# Minibinder variants against an Aeromonas chalcone isomerase domain-containing protein

Target sequence: MKPLALAITAATMALASTASAAPASGFTTLSWGDSPKRVAALNTGYKMQYKFSDNLTYQGSPKSDLFMKLRTAAPYRYVFFKNGLYSVHMDLALFDSRQAHSQLNALLKYNTLKDEMVKQFGKPTSVVEHYTEGKPFFACIYDENCGMMGSSFTTATSNVTLFIAGSENGAEGALSVHVEELRDQ

Starting minibinder: MKIKDPFFFFMVFGEDELVEFSDEELYEKLKKRLGLDEDYEFSEEEKEALRSAKRLAEILRKFRR

All structures and outcomes here come from computation, and none reflects a measured affinity.

## Helix 4 and its partners in helix 1

With S52D and R65Q, the binder is predicted to perform like the incumbent (the best design so far, here the starting one). In helix 4, D52 keeps serine's hydrogen bonds to target Y142. At the C-terminus, R65 rests against target L182, whereas Q65 only grazes target T125. Binder F7 also loses contact with target T57 and V79. Neither mutation is kept.

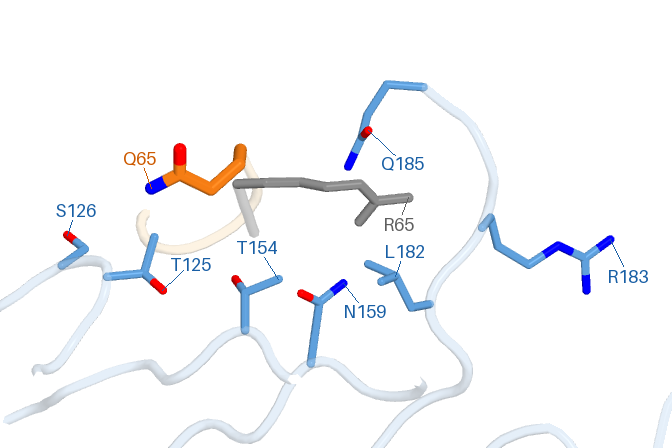
R65Q near target T125 and L182, with the old side chain in gray, the new one in orange and target residues in blue. Throughout, dashed lines are the polar contacts of just the one model drawn; only those that persist from model to model count as bonds in the text.

Carrying F7L and L60T, the binder is expected to bind the target far less readily. In helix 1, L7 still reaches phenylalanine's partners, target T57, R77, V79 and H89. In helix 4, L60 sits against target T161 and H178, but the shorter, polar T60 merely brushes H178 and E180. Reduced hydrophobic packing is a plausible cause, though either mutation could be responsible.

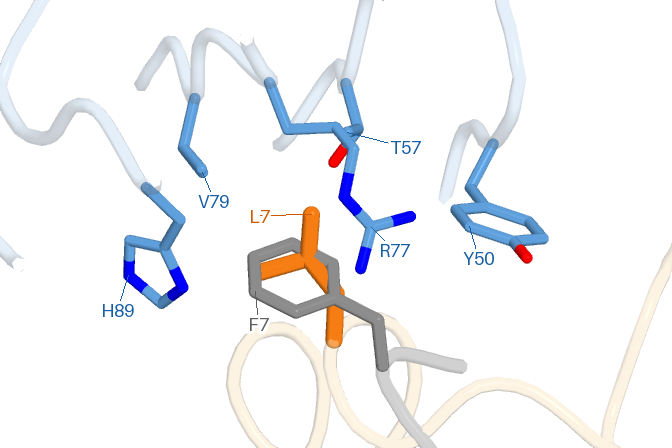
F7L beside target T57, R77, V79 and H89.

Swap in E48N and F63W, and the binder ends up much weaker in the prediction. No reliable bound arrangement emerges. E48N removes a negative charge near target E168, which should be harmless. F63 nestles among target S126 to V128, M148, G150 to S152 and T161, where tryptophan may be too bulky, but the pair does not isolate that effect.

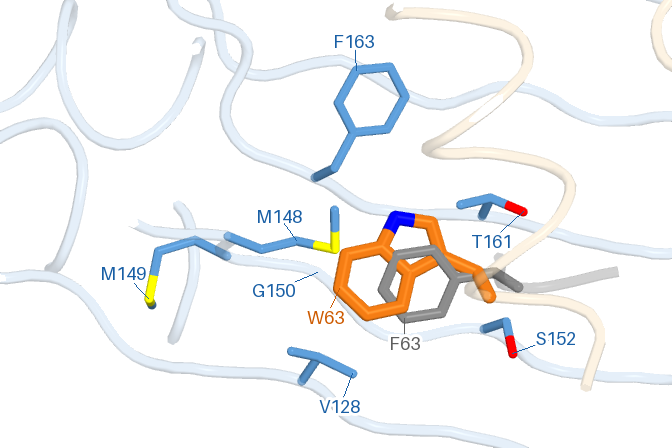
F63W among target V128, M148, G150, S152 and T161.

The I59K variant is predicted to fall far short of the incumbent. Binder I59, in helix 4, lies against target F163, and with lysine the model cannot place the binder with confidence. A charged side chain probably suits this nonpolar contact poorly.

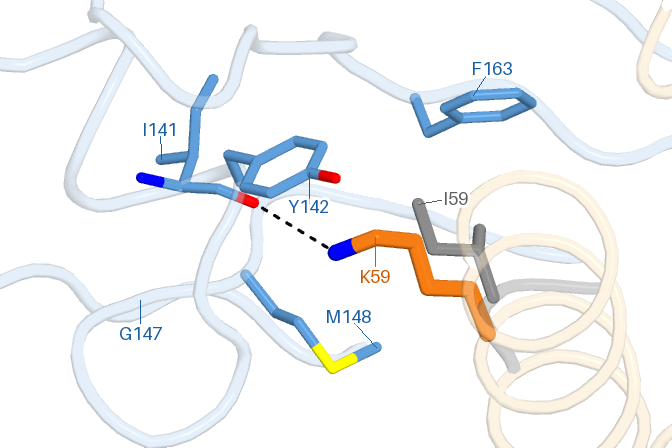
I59K near target I141, M148 and F163.

With M11E and F63Y, the modelled binder engages the target much less readily. Its position on the target becomes uncertain. M11E puts a charge where helix 1 meets target N55 and the hydrophobic V79, while F63Y adds a hydroxyl to a closely surrounded ring. Either could be costly.

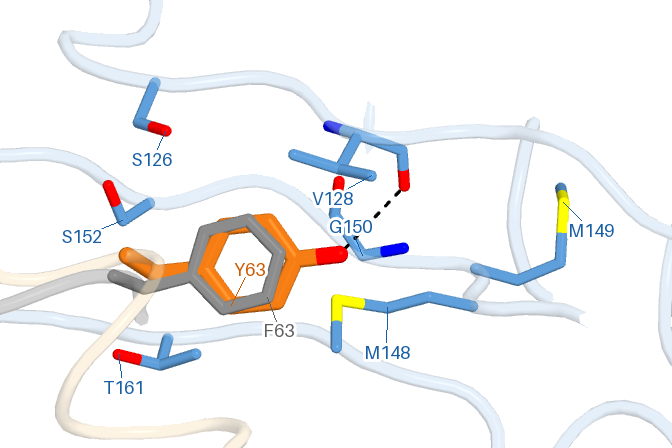
F63Y among target V128, M148, G150 and S152.

Swap in L60Y and predicted binding stays about level with the incumbent's. Tyrosine gives up leucine's contact with target T161, keeps H178, reaches F163 and hydrogen-bonds to H89. The site evidently has room for an aromatic ring, but the new contacts bring no clear gain, so L60 stays.

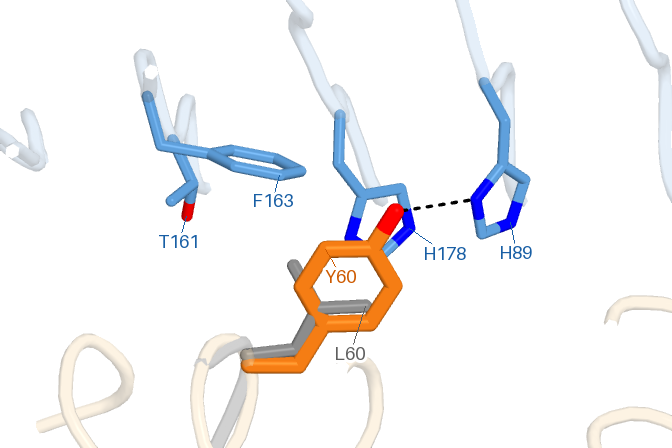
L60Y with target H89, T161, F163 and H178.

On its own, F63Y is predicted to underperform the incumbent by a wide margin. Tyrosine keeps phenylalanine's contacts and adds hydrogen bonds to the backbone of target V128 and G150, so the contacts alone do not explain the drop. The site may fit phenylalanine too closely to accept extra bulk or polarity without a cost.

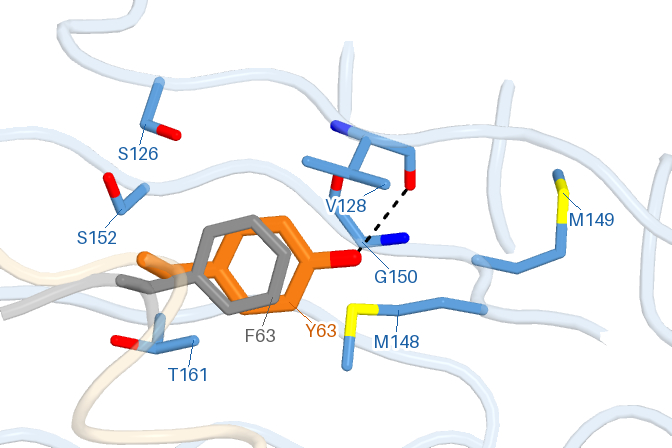
F63Y beside target S126, V128, M148 and G150.

## The N-terminal loop and helix 1

Given D5I and F7Q, the binder is expected to bind far less readily. The model finds no convincing complex. Binder D5, in the loop, hydrogen-bonds to target Q49 and Y50 and forms a salt bridge with R77, none of which an isoleucine side chain can do. Glutamine also removes the ring that F7 lays on the neighbouring strands. Both losses may matter.

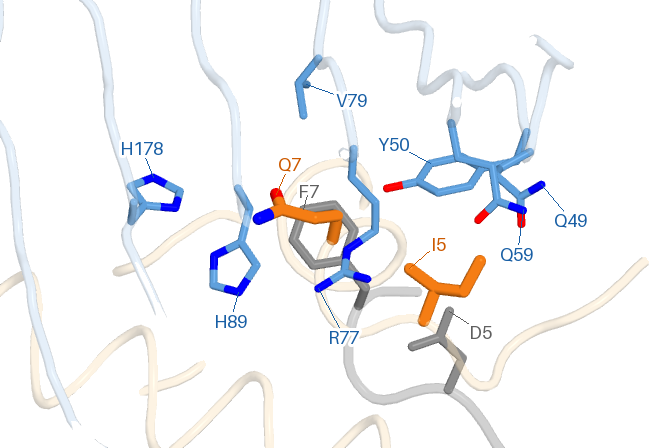
F7Q and D5I near target Q49, Y50, R77, V79 and H89.

Swap in I3M and the result is a stronger predicted binder. Neither isoleucine nor methionine at this loop position touches the target consistently. New contacts appear elsewhere: binder K2 with target Y50, binder F10 with target H178, and binder L34 with target F52. The effect may be indirect, through how the loop and helices settle. This variant becomes the incumbent.

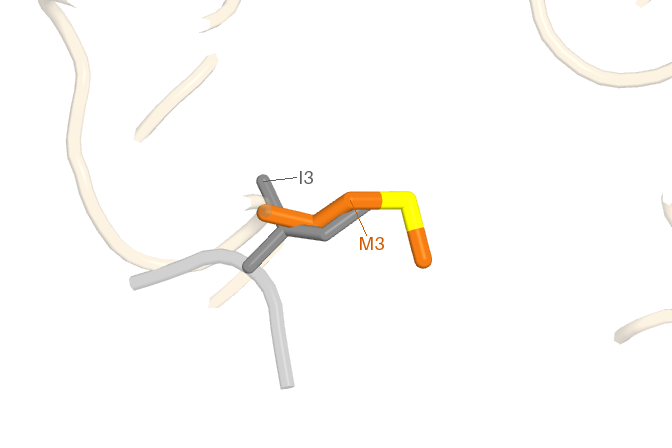
I3M, with no target residue close enough to draw.

Adding M11L and K62F gives a binder predicted to outperform the incumbent. L11 keeps methionine's contact with target N55 and trades V79 for Y50. In helix 4, F62 meets target V128 and M148, as lysine does, and an uncharged ring plausibly suits these hydrophobic partners better. The credit cannot be divided between the mutations, and both join I3M in the new incumbent.

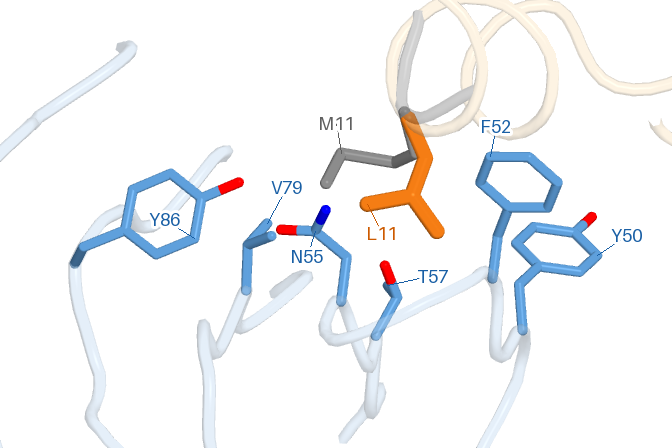
M11L near target Y50, N55 and V79.

## Helix 4 and the C-terminus

With R51I and F63H, the binder is expected to attach far less readily than the incumbent. No dependable binding position is found. R51I removes a salt bridge to target E168, and F63H puts a smaller, more polar ring in phenylalanine's place. The result fits a site particular about phenylalanine, although the lost salt bridge could also account for it.

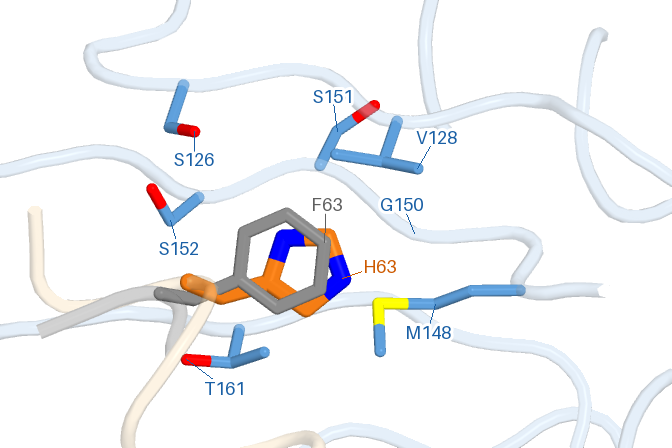
F63H, laid onto the earlier design's pose, among target V128, M148, G150 and S152.

Swap in S52D alone and the modelled binder holds about as well as the incumbent. Aspartate keeps the backbone hydrogen bond to target Y142 and adds further hydrogen bonding and packing there, but brings a negative charge near target E168. Binder F10 loses its contact with target H178, and binder F63 its backbone hydrogen bond to target S152. Gains and losses may cancel, and S52 stays.

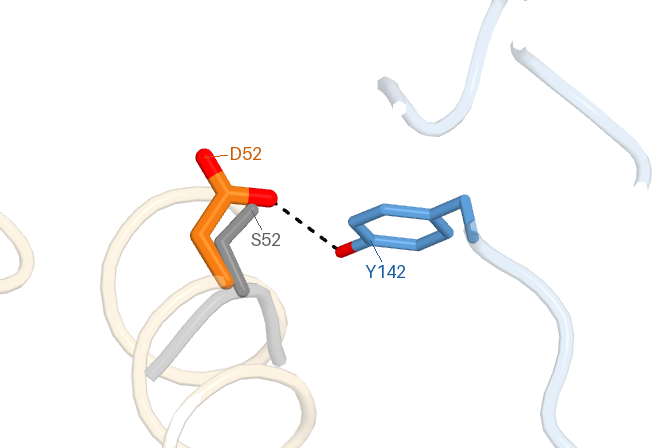
S52D beside target Y142.

R65Q by itself is predicted to match the incumbent. In this background neither arginine nor glutamine makes lasting contact with the target, which probably explains the indifference. R65 is retained.

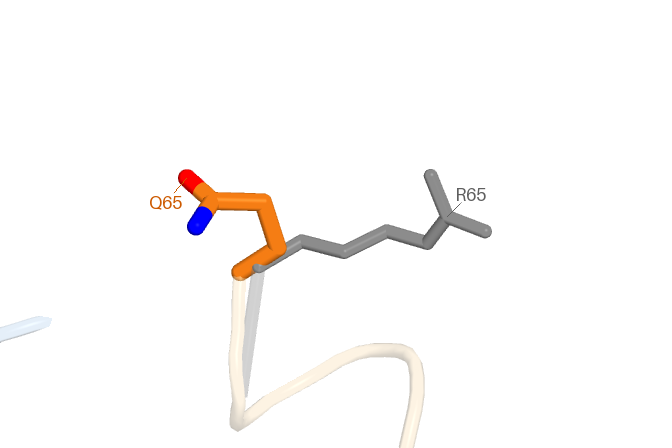
R65Q, with no target residue near enough to show.

## Helix 1

With F9M, the binder is expected to bind much as before. Neither side chain at this position stays in touch with the target. Elsewhere, binder S52 gains a hydrogen bond to target Y142 and binder F10 slips off target H178, with no clear net effect. The mutation is not adopted.

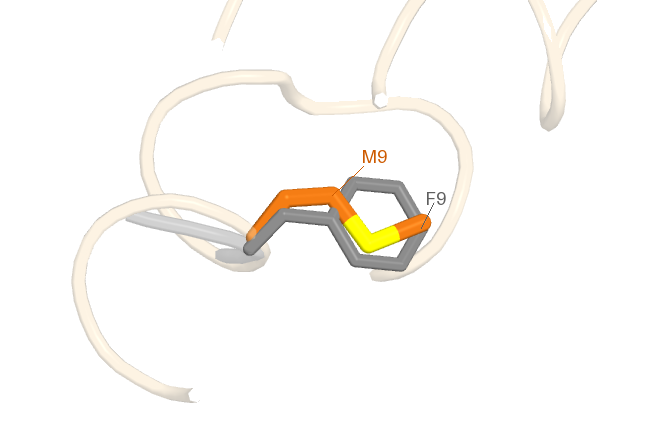
F9M, shown without any nearby target residue.

Swap in F7W and F8E, and the binder comes out weaker in the prediction. W7 keeps target R77 and H89 and reaches Y50, but leaves T57 and V79. E8 still touches target Y50, though without phenylalanine's aromatic surface. Binder K2, F10 and L56 also lose contacts, while binder L11 picks up target K51 and T57. Helix 1 may be seated less well, through either mutation or both, and the incumbent stands.

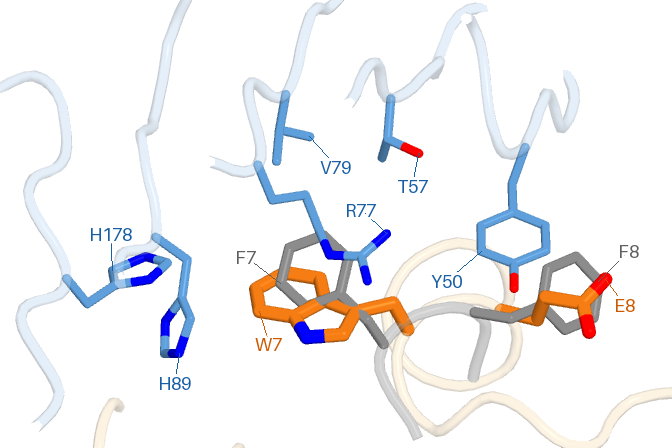
F7W and F8E near target Y50, T57, R77, V79 and H89.

## The resulting interface

The best design overall carries I3M, M11L and K62F. It is predicted to bind better than the starting design, and its modelled interface is a confident one.

Final sequence: MKMKDPFFFFLVFGEDELVEFSDEELYEKLKKRLGLDEDYEFSEEEKEALRSAKRLAEILRFFRR

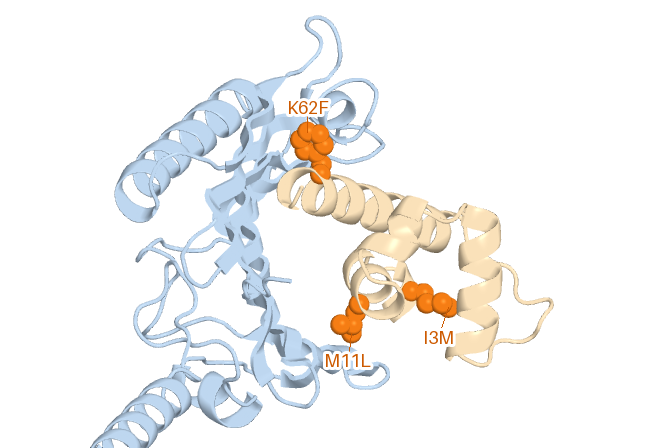
The final complex, with the target in pale blue, the binder in pale orange and the side chains that differ from the start as orange spheres.

The predictions favor a binder that covers this target's strands with closely fitting hydrophobic side chains. The clearest preferences are in helix 4: phenylalanine at binder position 63, among target V128, M148 and G150 to S152, and a nonpolar residue such as isoleucine at 59, against target F163. Position 60 accepts leucine or tyrosine. F62 and L11 are favored as a pair, and methionine at 3 helps without steady contact.

At the N-terminal end, the predictions favor keeping D5 paired with target R77, F7 over target T57, V79 and H89, and F8 on target Y50, although these were changed only in combinations. The same caveat applies to binder R51 and its salt bridge with target E168. Binder R55 and R64 supply further polar contacts but are untested, while positions 9, 52 and 65 tolerate the substitutions tried.

The changes to avoid, on these predictions, are lysine at 59 and replacement of F63, where every variant fares much worse. Added hydrogen bonds at 52, 60 and 63 bring no predicted gain, so they are a poor reason to give up a side chain that already fits.